Side-chain swaps in a nanobody against ribosomal RNA large subunit methyltransferase H

The starting design is a 123-residue nanobody that rests its three CDR loops and part of its framework against ribosomal RNA large subunit methyltransferase H from Epsilonproteobacteria. Nothing here comes from a binding experiment: every structure and outcome is computed.

Target: MQINIYSIAKKDAKYQALLEELCMQCKQFGVEIKILNLLPQAVLKAQKISSAKAQQSYTQTFLPYIALPTALNLILHPTGHNYDSQSFAKLIESQHIVQFFIGGAFGFEESFVRLGKSVSLSAMTFNHKIAKLVLCEQIYRALSILHSHPYHK

Starting design: QWQLVESGGGLVQAGGSLRLSCTASGFTFSDYILGWYRQTAGNEREWVAFILDDGIAFYADSVKGRFTISRDNAKNTVYLQMNSLKPEDTAVYYCAAGLAQEGLKSGEALAYWGQGTPVTVSS

Computed backbone of the complex, before any changes:
């Protein structure tokens, strides 16, 4: 299984070691995680104009990636479906390619969300860096469930 | 049994236009996200355009402003109007249909693909 995580963010060293550790632990289940941080100049400019322009720039940035054939595309969204650990594991079970999309500070356009399946990590709001870390931990937990690993209790 | 059939491909001069069509049988497009992809020999399929069930469309940067995707749900057909064609638009063009992913079980992606229609743009 290949898991790609795309985010509107700078590369950041603060949580890199923890993210790398979680990604390495997923390899025991035959799962490779790739994390791509995208912050093109068009996004930086759009964020200074308006929330609508910011959202449009996130769409334009992610369109080439969400268009990958045969991928399950999961969009992190506040009103998305809230999964428990068991149902999240079932969501990604038996998938070849799973892709997660984490928007910028202004969130996603509704039309973009319709290109994938919307998922909420929590009713609470997380900053980008924490959301990415939480996502990676939940992926490791889901894989542990699918493989009967004792990490999930 | 389902089928997607593309038509309208062919040879055209640079600067010319073509209109591709894709018609479904065995299922209906009305709830589907529809798309066009293209492929050159030795390369992966490249996304060209998407259209949602309500007609909202998205385009790759390489075709934006030149290509228009549209749908006619009553005819079970999706179209790609290709204007101002360039030699780099030469490819086999595939239509695809997938359910909105909110309705998918176990995360199915694009569920249906056509056989492709070749387009050649001569310089």
């Amino acid at each position: 299984m290949q898991i790609n995580i795309y985010s509107i963010a700078k590369k950041d060293a603060k949580y890199q070691a923890l993210l790398e550790e979680l990604c390495m632990q997923c390899k025991q289940f035959g799962v490779e995680i790739k994390i791509l941080n995208l912050l093109p100049q068009a996004v930086l400019k759009a964020q200074k104009i308006s929330s609508a322009k910011a959202q449009q720039s996130y769409t334009q940035t992610f369109l080439p990636y969400i268009a990958l054939p045969t991928a399950l595309n999961l969009i992190l969204h506040p009103t998305g479906h809230n999964y428990d650990s068991q149902s999240f594991a079932k969501l990604i079970e038996s998938q070849h390619i799973v892709q997660f999309f984490i928007g910028g500070a202004f969130g996603f356009e509704e039309s973009f969300v319709r290109l994938g399946k919307s998922v909420s990590l929590s009713a609470m709001t997380f900053n980008h860096k924490i959301a990415k870390l939480v996502l990676c931990e939940q992926i490791y937990r889901a894989l542990s469930i699918l493989h009967s690993h004792p990490y999930h209790k | 049994q389902w089928q997607l059939v593309e038509s309208g491909g062919g040879l055209v001069q640079a600067g010319g236009s073509l209109r591709l069509s894709c018609t479904a049988s065995g299922f209906t497009f009305s709830d589907y996200i529809l798309g066009w992809y293209r492929q050159t020999a030795g390369n992966e399929r490249e996304w060209v355009a998407f259209i949602l069930d309500d007609g909202i469309a998205f385009y790759a940067d390489s075709v934006k402003g030149r290509f228009t995707i549209s749908r006619d749900n009553a005819k079970n057909t999706v179209y790609l109007q290709m204007n101002s064609l360039k030699p780099e638009d030469t490819a086999v063009y595939y239509c695809a249909a997938g359910l909105a992913q909110e309705g998918l079980k176990s995360g199915e992606a694009l569920a249906y693909w056509g056989q492709g229609t070749p387009v050649t743009v001569s310089s």

Numbering runs sequentially along each chain. Framework residues Y37, W47 and W113 cover target L63, A67 and P69, while I33 of CDR1 meets target L115. In CDR2, F50, L52, I56 and F58 lie against the target's helices, and D53 and D54 form salt bridges with target R114. CDR3 reaches target T70, Q95 and K117. Each variant is made from the parent, meaning the best design so far.

Problem: What does L52F/E102S do to the starting design?

Solution: Predicted binding is greatly reduced. In CDR2, L52 lies against target S111 and R114, whereas phenylalanine meets R114 and L115, and binder I56 also loses target S111. The ring may be too bulky here. Position 102 in CDR3 only grazes the target either way, but its share cannot be separated.

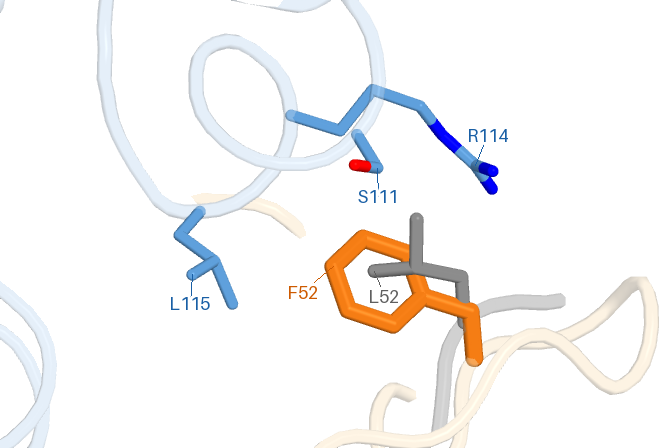
L52F beside target S111, R114 and L115, with the old side chain gray, the new one orange and target residues blue. Only one of the repeated predictions is pictured each time, with dashes for its possible hydrogen bonds; the discussion ignores those that don't recur across predictions.

Problem: How does L52Q/S106P fare?

Solution: It brings a large predicted loss. Q52 hydrogen-bonds to the backbone of target S111 and touches L115, but leaves R114. Binder F50 loses target L115, and P106 drops serine's backbone bond to target Q95. New CDR3 contacts do not compensate, perhaps because leucine's nonpolar fit against target R114 matters more.

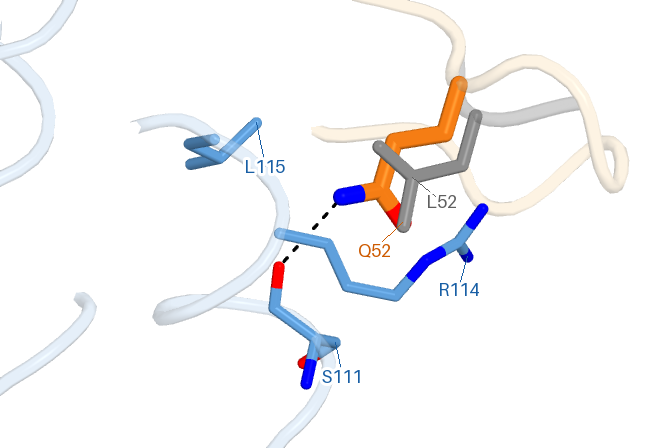
L52Q beside target S111, R114 and L115.

Problem: What follows from L99P/E102D in CDR3?

Solution: Predicted binding is improved, and this variant becomes the parent. E102 only brushed target K117, but D102 bonds to it through its own backbone and also bonds to the backbone of target S118. Binder Q101 gains target A71 and L72, and L110 gains target T70, though S106 releases target Q95. The shorter acid may fit this strand better, or P99, without steady contact itself, may shape the loop.

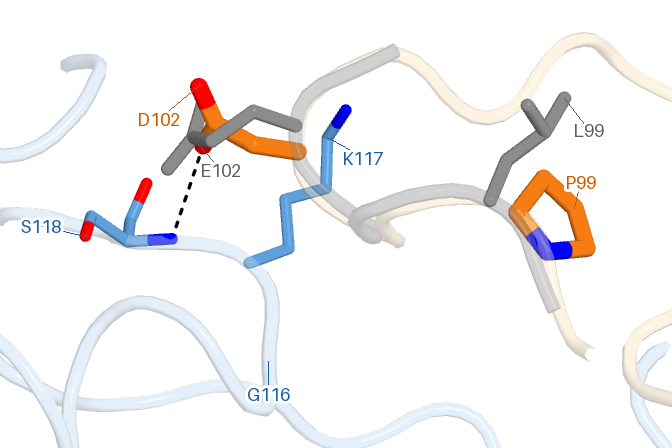
E102D and L99P with target G116, K117 and S118.

Problem: What is the effect of A111M, near the end of CDR3?

Solution: The predicted effect is positive, and the swap is carried forward. Alanine scarcely reaches target P69, while methionine rests against it. The longer nonpolar side chain probably buries more of the proline ring.

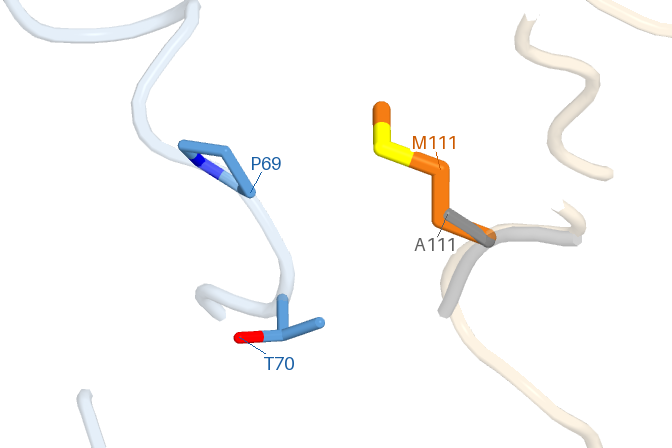
A111M beside target P69 and T70.

Problem: How does K105R in CDR3 compare with the parent?

Solution: It is less likely to bind, by the model. Lysine has no lasting contact, whereas arginine reaches target L72, and the pose shifts. Binder D102 gains a salt bridge to target K117, but Q101 loses target A71, L72 and N73. Arginine may be displacing a more useful partner.

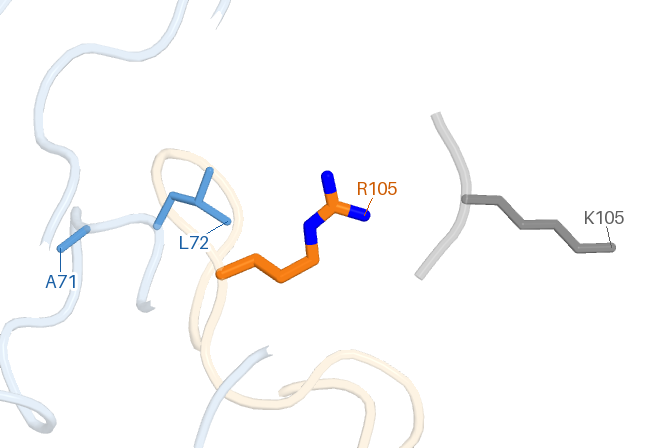
K105R near target A71 and L72, with the old binder laid onto the new pose.

Problem: What happens with D102S/E108Q?

Solution: The result is a predicted loss. Serine gives up the hydrogen bonds that D102 now makes to target H81, K117 and S118, and binder Q101 and L110 lose target L72 and A71, respectively. Position 108 has no steady contact before or after. CDR3 seems to loosen, but either swap could be responsible.

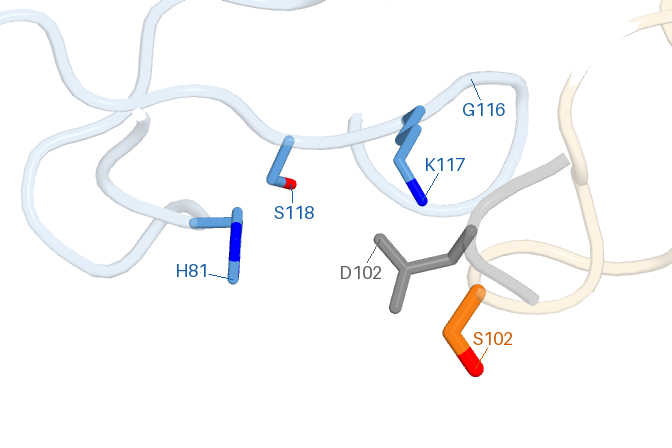
D102S with target H81, K117 and S118.

Problem: Where does L52I/L104Q leave the design?

Solution: Predicted binding falls sharply. Isoleucine still meets target R114, and position 104 in CDR3 stays at the fringe of the interface. Binder D102 loses its backbone bond to target K117, and L110 loses target A71. These modest changes do not fully explain so large a drop.

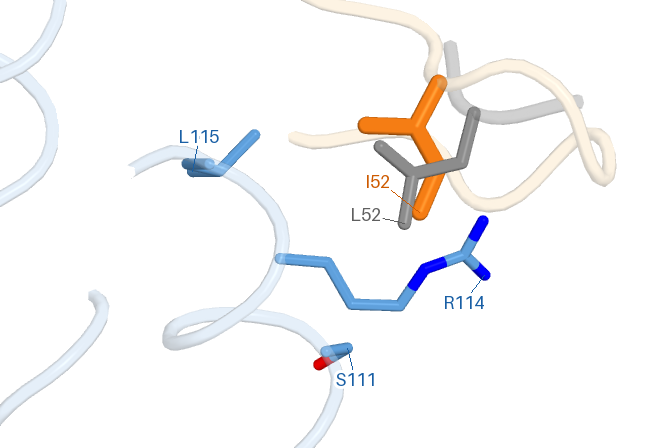
L52I beside target S111, R114 and L115.

Problem: What does D102L do alone?

Solution: Its predicted effect is negative. Leucine merely skims target K117, replacing aspartate's bonds to H81, K117 and S118. Neighboring binder Q101 also loses target A71, L72 and N73. A bulky nonpolar group apparently suits this polar site poorly.

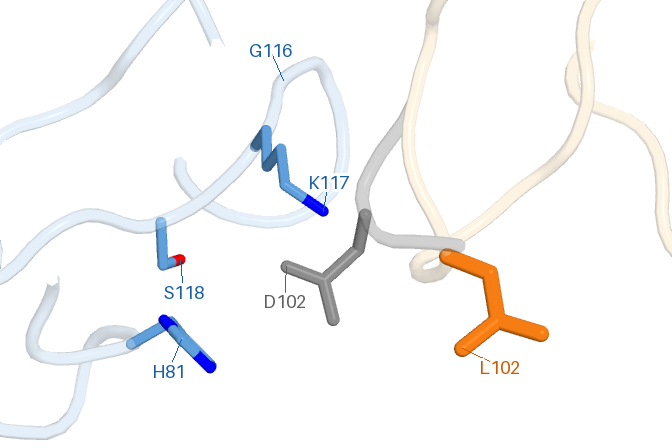
D102L with target H81, K117 and S118.

Problem: And L52E alone?

Solution: The variant is far less likely to bind, by the model. Leucine lay against target R114, but with glutamate the binder cannot be placed reliably. Although an acid might seem to suit arginine, this position probably needs nonpolar contact, with binder D53 and D54 already supplying the charge.

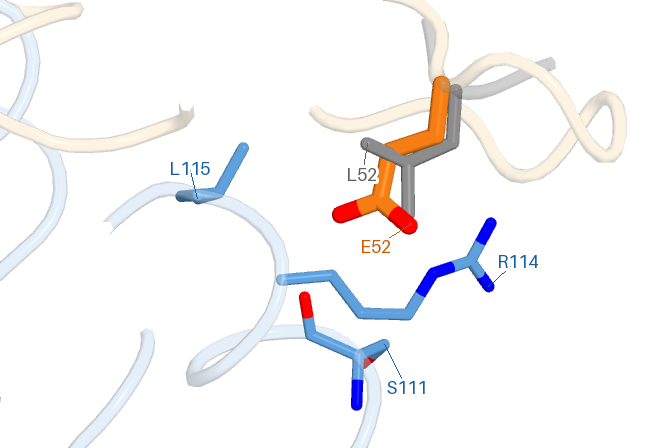
L52E near target S111, R114 and L115, with the variant laid onto the earlier design's pose.

Problem: What comes of S30T/A100P/S106P?

Solution: It gives a predicted gain and becomes the parent. None of these positions, in CDR1 and CDR3, holds a steady target contact before or after, although binder D102 now also nestles against target K117. Prolines restrict the backbone and may steady CDR3, but no single swap can take the credit.

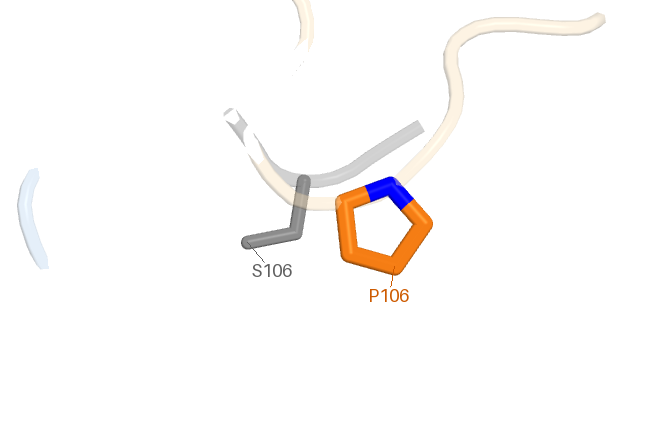
S106P, with no target residue close enough to be drawn.

Problem: How does the design respond to F50Y/Q101L/D102Q?

Solution: Predicted binding is much reduced. Y50 keeps phenylalanine's contact with target A67. L101 makes a backbone bond to target K117, but leaves L72 and lacks the amide to bond with the backbone of A71 and N73. Q102 holds none of aspartate's contacts, and binder L110 loses target T70. The disrupted CDR3 network is a plausible cause.

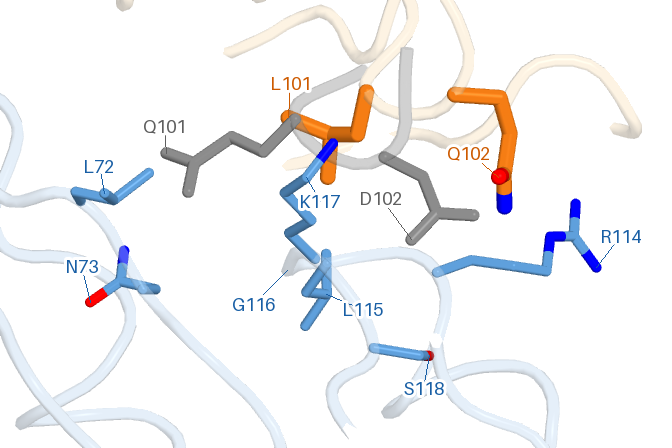
Q101L and D102Q with target L72, N73, G116, K117 and S118.

Problem: What is the outcome of P99L/D102E/M111A?

Solution: Restoring these starting residues causes a large predicted loss. E102 retains only a glancing contact with target K117, and A111 lacks methionine's hold on target P69 and T70. The pose shifts, and binder Q101 loses target A71, L72 and N73. A new backbone bond from binder G107 to target Q95 evidently falls short of replacing them.

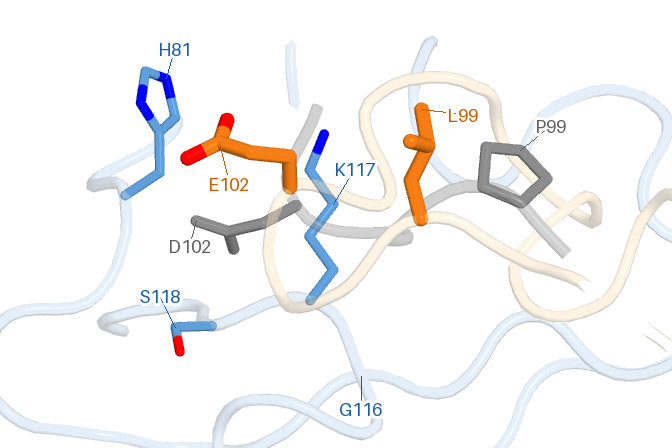
D102E and P99L with target H81, K117 and S118.

Problem: What does D53G/D54E/F58M in CDR2 change?

Solution: The predicted effect is strongly negative. Glycine removes a salt bridge to target R114, although E54 keeps its own. M58 retains the ring's contacts with target L63, S111 and L115 but misses T59. CDR3 also loses contacts at target S118 and L72. Lost charge and reduced coverage may both contribute.

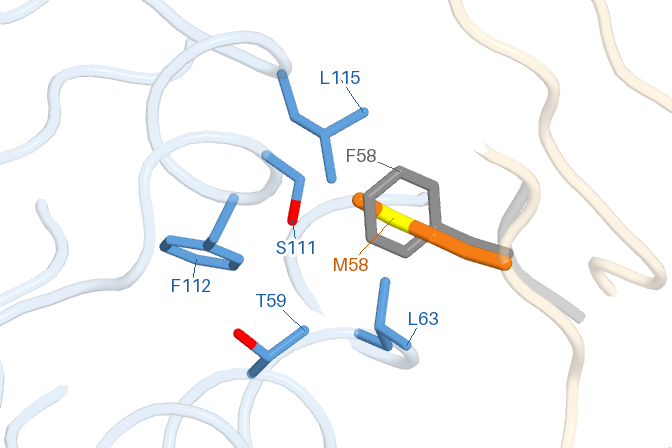
F58M among target T59, L63, S111, F112 and L115.

Problem: How does D102S fare by itself?

Solution: Predicted binding is essentially unchanged, and the parent stays. Serine keeps the backbone bond to target K117 while losing H81 and S118, so those extra bonds seem dispensable here. The earlier loss with D102S/E108Q could reflect E108Q or that parent's different loop.

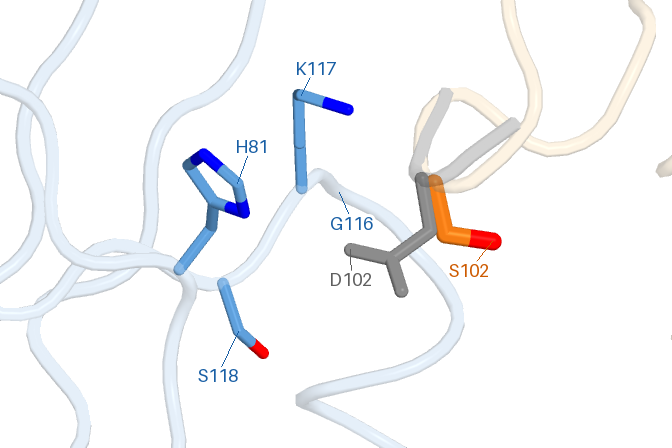
D102S beside target H81, K117 and S118.

Problem: What results from L52W/D53E/L110N?

Solution: There is a large predicted loss. In the parent, L52 and D53 engage target R114, and L110 covers target T70, A71 and L72. The variant has no dependable placement, so its contacts offer no explanation. Added bulk, a longer acid and lost nonpolar surface are all possible causes.

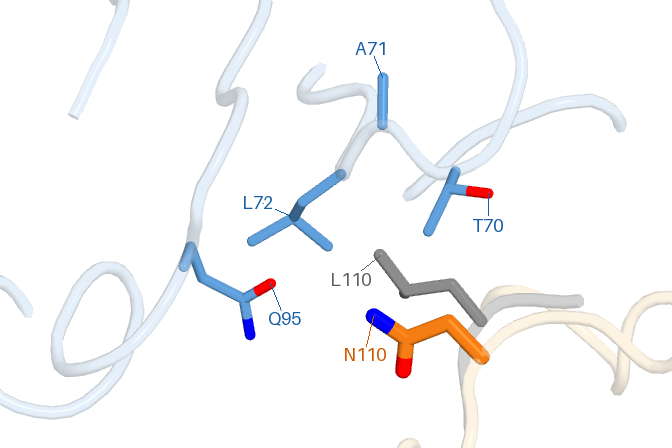
L110N near target T70, A71, L72 and Q95, with the variant laid onto the earlier design's pose.

The best design overall carries S30T/L99P/A100P/E102D/S106P/A111M. Its predicted binding is far better than the starting design's, and its interface is modelled with confidence.

Final design: QWQLVESGGGLVQAGGSLRLSCTASGFTFTDYILGWYRQTAGNEREWVAFILDDGIAFYADSVKGRFTISRDNAKNTVYLQMNSLKPEDTAVYYCAAGPPQDGLKPGEALMYWGQGTPVTVSS

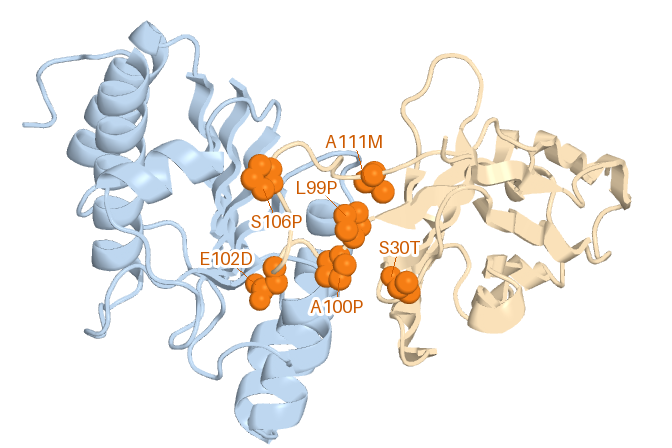
The whole final complex, with the target pale blue, the binder pale orange and side chains that differ from the start as orange spheres.

Against this target's helices, the predictions favor binder L52 and the acids D53 and D54 around target R114, with aromatic F58 nearby. Binder I33, Y37, W47, I56 and W113 also line the interface but are untested. In CDR3, they favor Q101 bonding to the target backbone, a short polar residue at 102, and nonpolar L110 and M111 over target P69 to L72. Prolines in this loop accompany predicted gains, though their separate roles are unresolved.

The predictions argue against replacing L52, since every variant that does so fares much worse, although only L52E isolates the position. They also disfavor arginine at 105, longer or nonpolar side chains at 102, and changes that pull Q101 from its backbone partners.